Designing a minibinder against integration host factor subunit alpha

The target is integration host factor subunit alpha from Muribaculaceae.

Target sequence: MDYKQFRKRLCERLGRNSADIDALVEGLSIVLRQSCAELDSVAVPAFGTFAPRKHAEAIVDDLSTGKKMLVPPEISIEFRPGAMLLKRLRQ

Starting binder sequence: DFFDDFDDEEEEEQAEEIKEQIKEDNSDLVKKVGKYVKKKNGDGISEEELEEVLIEILLVMYEGFKDDFDAMMDFMKKLLNDFDDDD

All structures and outcomes described here come from a computational model and have not been verified by experiment.

The first candidate changed the binder's N to L at position 26, L to M at position 79 and D to V at position 84. It was predicted to be level with the starting design, which remained the template, the best design so far. In the binder's third helix, M79 kept the target's Y3 and also reached V25. L26 left the target's P45, and V84 lost a salt bridge to its R33, so gains and losses may have cancelled.

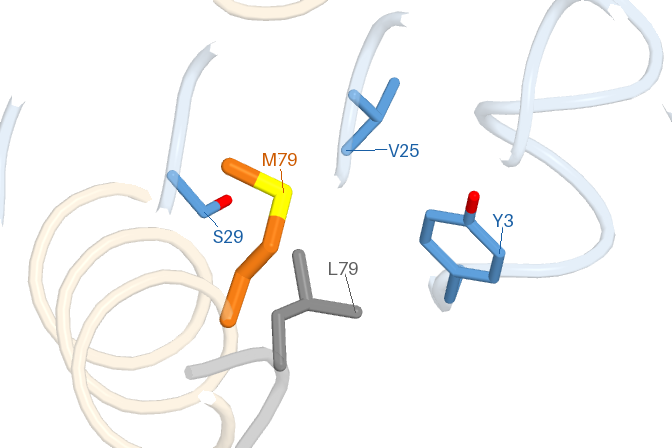
L to M at position 79 near the target's Y3, V25 and S29, with the old side chain gray, the new one orange and target residues blue. The close-ups each come from a single predicted structure, whose polar contacts are dashed; a bond that most other predictions lack is treated as absent in the text.

Next came I to T at position 55, L to E at position 58 and F to V at position 75. The modelled interface deteriorated. In the second helix, L58 had lain against the target's hydrophobic L28, V44, F47 and F50, a poor setting for a charge, and E58 kept only F47. In the third helix, the smaller V75 lost the target's Y3 and F6. T55 gave up only a marginal contact.

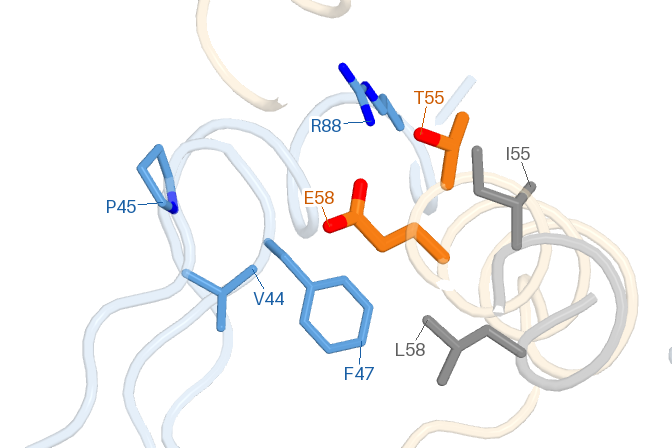
L to E at position 58 and I to T at position 55 near the target's V44, P45, F47 and R88, with the old binder overlaid on the new pose.

Changing L to F at position 50, L to N at position 58 and K to D at position 77 made little difference to the prediction, and the template stayed. N58 also kept only the target's F47, so losing the other contacts there need not be costly. New contacts from the binder's first helix to the target's R13, P45 and M84 may have compensated.

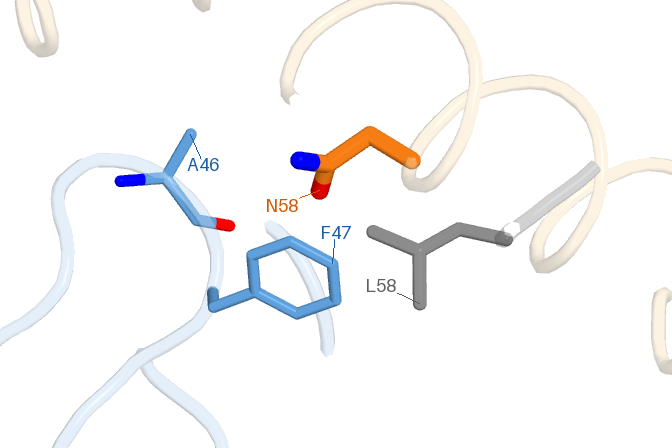
L to N at position 58 near the target's A46 and F47, with the old binder overlaid on the new pose.

The fourth candidate carried Q to M at position 21, E to D at position 56 and F to R at position 75. It came out behind in the prediction, and the model could not place it reliably. Only the old contacts offer clues: the binder's E56 had formed a salt bridge with the target's R13, and F75 had rested on its Y3 and F6. A shorter acid and a charged replacement for the ring could each have hurt.

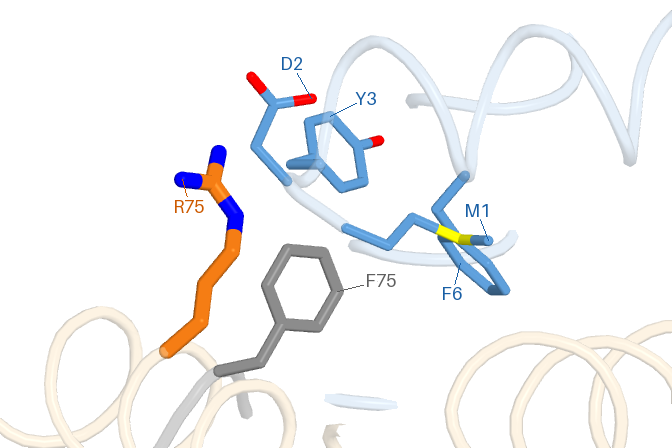
F to R at position 75, with the target's M1, D2, Y3 and F6.

With Q to N at position 21, L to P at position 29 and L to V at position 79, the prediction was essentially unchanged, as was the template. P29, in the first helix, kept the target's V42 but lost L28 and V31, while V79 only grazed its Y3. Proline usually strains a helix, and the contacts do not explain this tolerance.

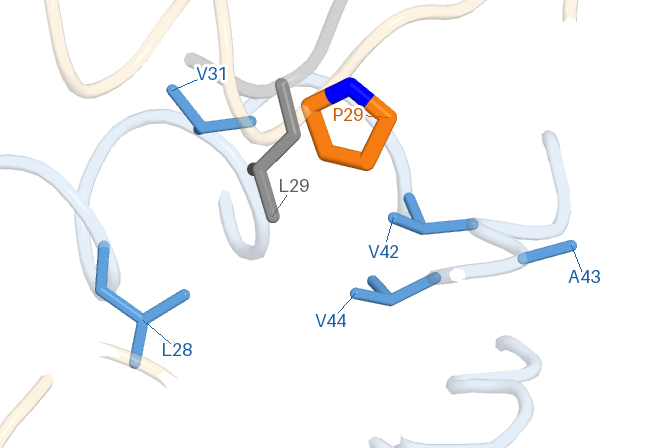
L to P at position 29, with the target's L28, V31, V42, A43 and V44.

The substitutions E to L at position 56, V to F at position 60 and F to W at position 65, all in the second helix, were predicted to destabilize the complex. No trustworthy pose emerged. Leucine could not maintain the salt bridge to the target's R13, and phenylalanine may have been too bulky where V60 had nestled among its F6, R9, L10 and R13.

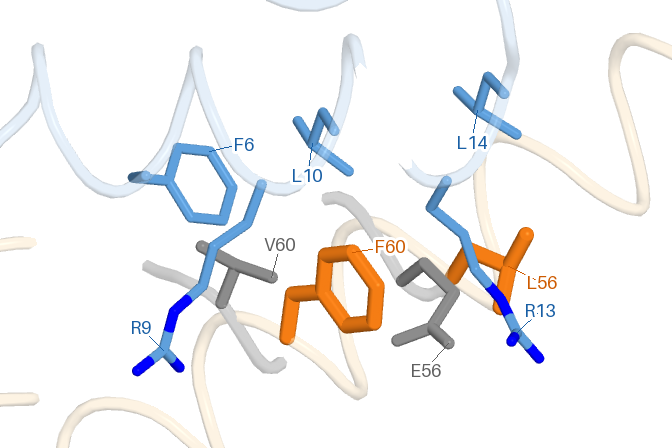
V to F at position 60 and E to L at position 56, with the target's F6, R9, L10, R13 and L14.

The seventh candidate combined V to Y at position 60, D to V at position 67 and M to L at position 72, and was expected to be a weaker binder. Y60 kept valine's neighbours, but the binder's F75 lost the target's D2 and Y3, perhaps displaced by the added bulk. V67 and L72 also drew back from the target's L89 and F79, respectively.

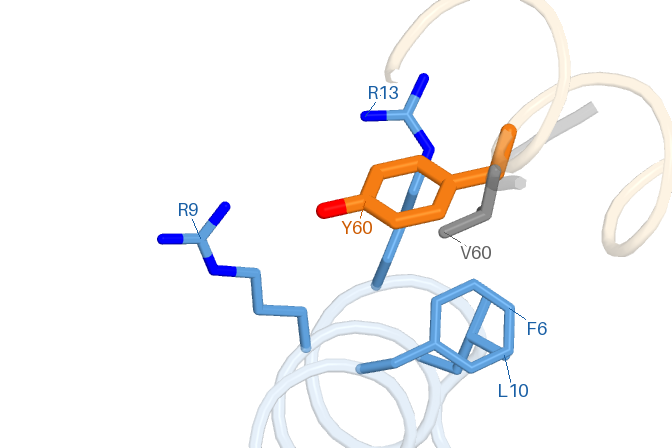
V to Y at position 60, with the target's F6, R9, L10 and R13.

After I to F at position 22, V to I at position 53 and F to Y at position 83, the modelled interface was about as good as before, and the template was kept. All three largely preserved their chemistry. F22 shifted from the target's P45 to V44, I53 added its R16 to L14 and L24, and Y83, in the binder's tail, still lay against the target's E26.

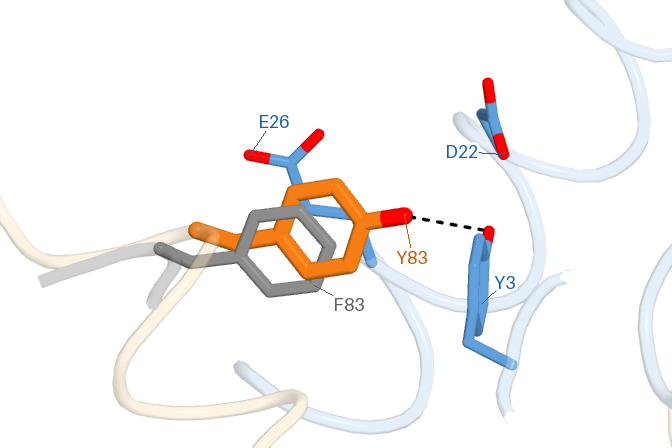
F to Y at position 83, with the target's Y3, D22 and E26.

The ninth candidate changed Q to A at position 21, D to L at position 43 and F to L at position 65. It came out far ahead in the prediction and became the template. In the loop after the first helix, D43 had sat near the target's D20, an acid beside an acid. L43 removed that repulsion and made a hydrophobic contact with the target's L24. Small A21 settled against the target's P45, and L65 contacted its L89 instead of M1. The binder's Q14 also gained hydrogen bonds to the target's R88 and A46 backbone. Any of the three substitutions could have driven the gain.

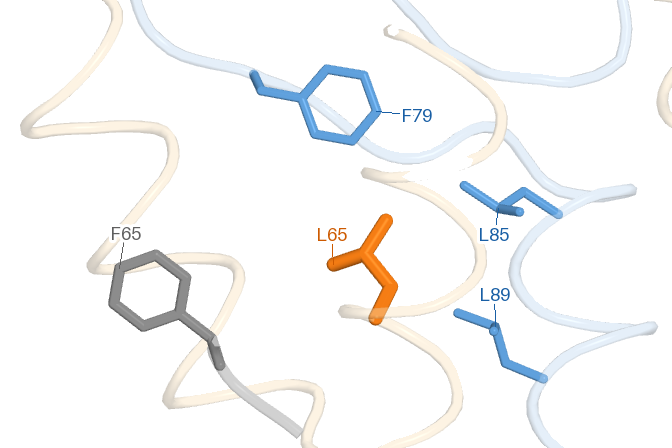
F to L at position 65 near the target's F79, L85 and L89, with the old binder overlaid on the new pose.

On this template, E to Q at position 56, L to F at position 58 and D to P at position 85 were predicted to stabilize the complex further, and all were carried forward. Q56 traded the salt bridge with the target's R13 for a hydrogen bond, suggesting that a charge was not essential. F58 reached the target's L28 as well as V44, F47 and F50, plausibly filling that hydrophobic patch better. In the tail, P85 lay against the target's Y3 and D22, where D85 had contacted I30.

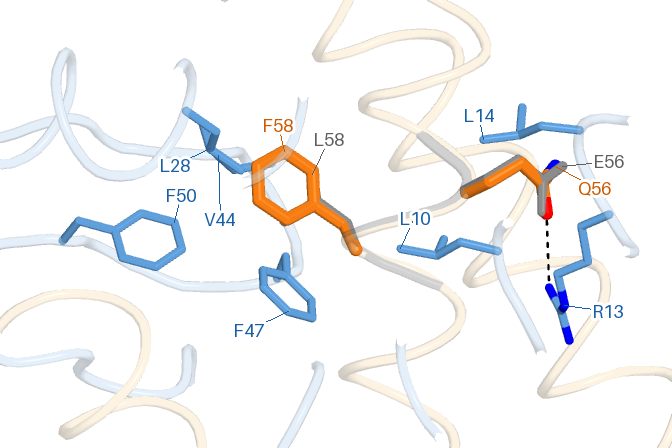
L to F at position 58 and E to Q at position 56, with the target's L10, R13, L14, L28, V44, F47 and F50.

A weaker binder was predicted from Q to D at position 14, F to Y at position 69 and F to L at position 75. In the first helix, D14 formed a salt bridge with the target's R88 but lost glutamine's hydrogen bonds, and the binder's E13 lost its own bridge to R88. Y69 lost the target's L86. L75 kept its partners, though it may have covered them less well than a ring.

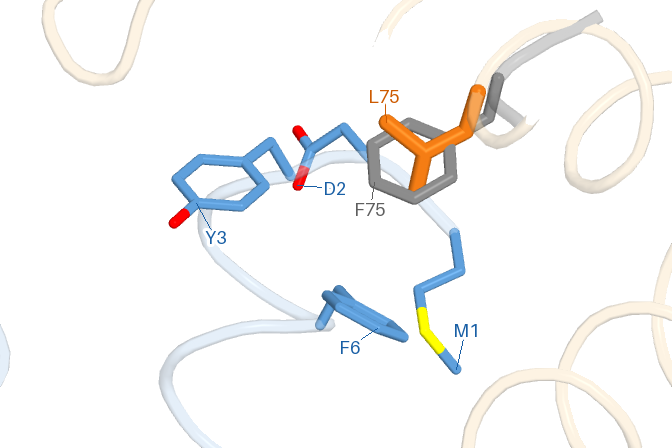
F to L at position 75, with the target's M1, D2, Y3 and F6.

The twelfth candidate had V to G at position 33, V to F at position 60 and F to Y at position 69. The modelled interface deteriorated sharply. V33 had rested on the target's G27, L28 and V31, and glycine, which also tends to loosen a helix, left little contact. F60 lost the target's L10 and R13, again suggesting a poor fit for a ring, and Y69 once more lost its L86.

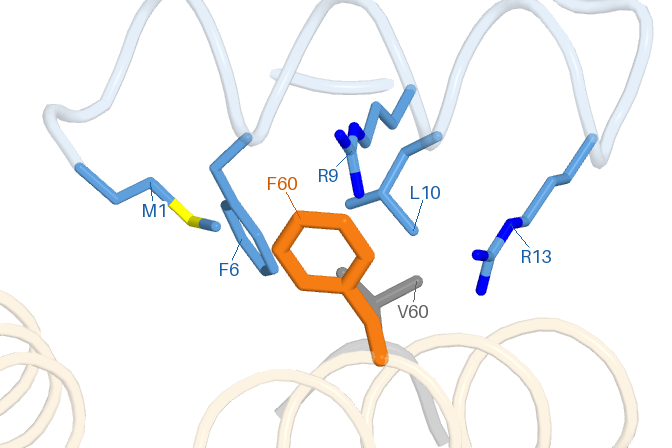
V to F at position 60, with the target's M1, F6, R9, L10 and R13.

Substituting Q to N at position 14, L to A at position 54 and P to N at position 85 put the next candidate behind in the prediction. N14 still hydrogen-bonded to the target's R88 but, like aspartate, seemed too short to bond with its A46 backbone. A54, in the second helix, lost the target's L28, and N85 found no stable partner.

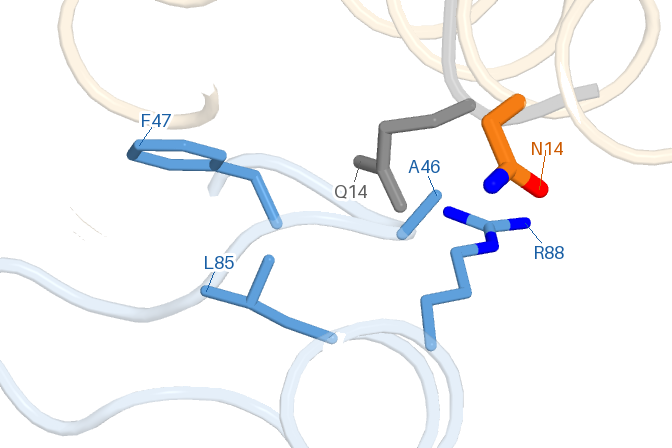
Q to N at position 14, with the target's A46, F47, L85 and R88.

The combination of M to I at position 61, K to T at position 66 and D to Y at position 82 was predicted to destabilize the complex. I61 kept the target's F6 and F47, and Y82 gained its Y3. T66 left the target's L89 to hydrogen-bond with R88, while the binder's E13, Q14 and E17 lost their polar links to that arginine. Its new partners may not have made up for them.

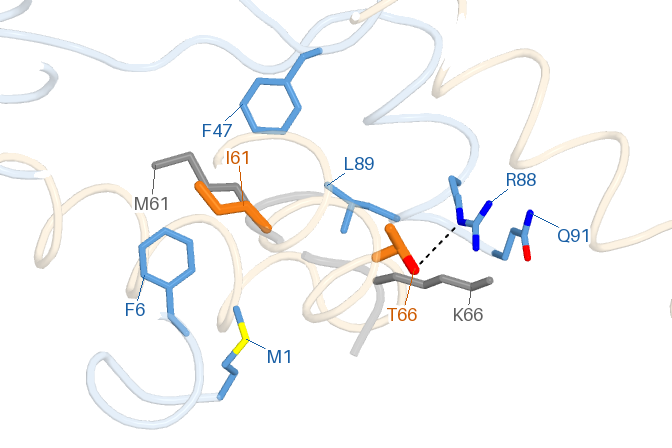
M to I at position 61 and K to T at position 66, with the target's M1, F6, F47, R88, L89 and Q91.

The fifteenth candidate introduced L to M at position 43, L to G at position 54 and F to Y at position 83, and was expected to bind more weakly. M43 kept the target's L24, and Y83 lost its V25. G54 lost the target's L28, as alanine had. Since Y83 had appeared earlier in a neutral candidate, glycine within the helix was the likelier cause.

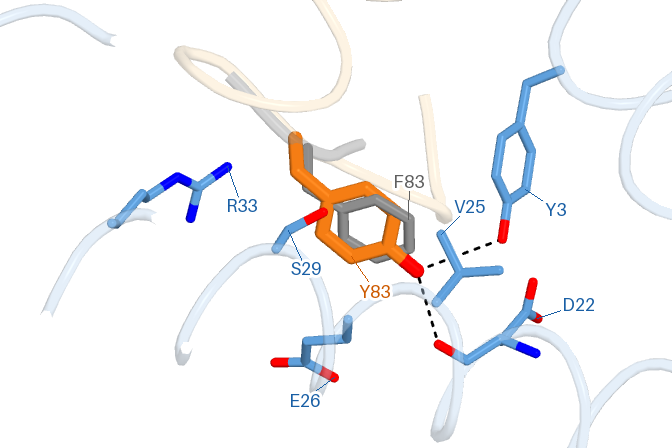
F to Y at position 83, with the target's Y3, D22, V25, E26, S29 and R33.

With V to Y at position 33, I to H at position 45 and E to Y at position 63, the modelled interface worsened. Y33 hydrogen-bonded to the backbone of the target's L24 but lost V31, and the binder's L29 and K32 also lost contacts, suggesting crowding. Y63 gave up salt bridges with the target's R9 and R13. H45, in a loop, remained peripheral.

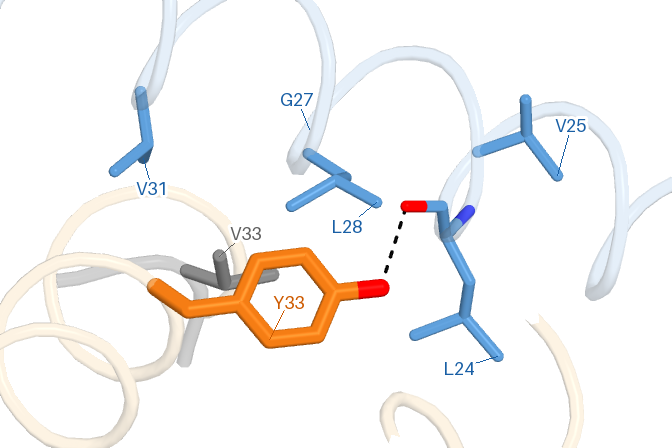
V to Y at position 33, with the target's L24, V25, G27, L28 and V31.

The best design was the tenth candidate, which added Q56, F58 and P85 to the ninth's A21, L43 and L65. It was predicted to be a far stronger binder than the starting design, with a confidently modelled interface.

Final binder sequence: DFFDDFDDEEEEEQAEEIKEAIKEDNSDLVKKVGKYVKKKNGLGISEEELEEVLIQIFLVMYEGLKDDFDAMMDFMKKLLNDFDPDD

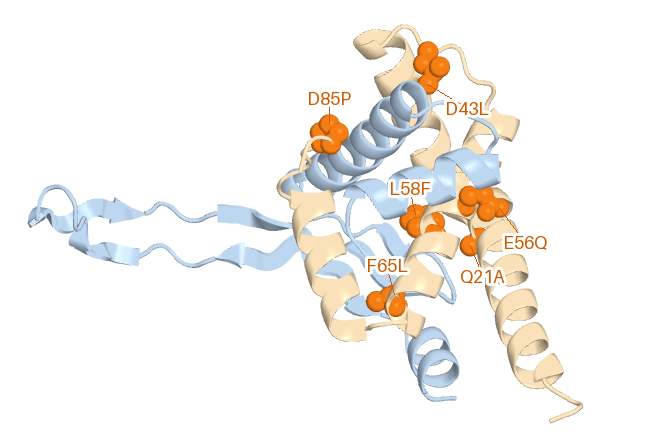
The final complex, with the target pale blue, the binder pale orange and side chains that differ from the start as orange spheres.

Although substitutions were never tested singly, the predictions favor a hydrophobic centre with side chains sized to their sites. On the binder, that means F58 against the target's L28, V44, F47 and F50, L54 against its L28, and F75 against its Y3 and F6. Compact valines suit position 33, facing the target's G27, L28 and V31, and position 60, facing its F6 and L10. The largest predicted gain came with alanine at 21 by the target's P45 and leucines at 43 and 65 by its L24 and L89.

Around this centre, the predictions favor polar partners for the target's arginines: the binder's Q14, E13 and E17 for R88, Q56 for R13, and E63 for R9 and R13. They argue against an acid near the target's D20, rings at binder positions 33 and 60, glycine at 33 or 54, a shorter side chain at 14, and removing the ring at 75.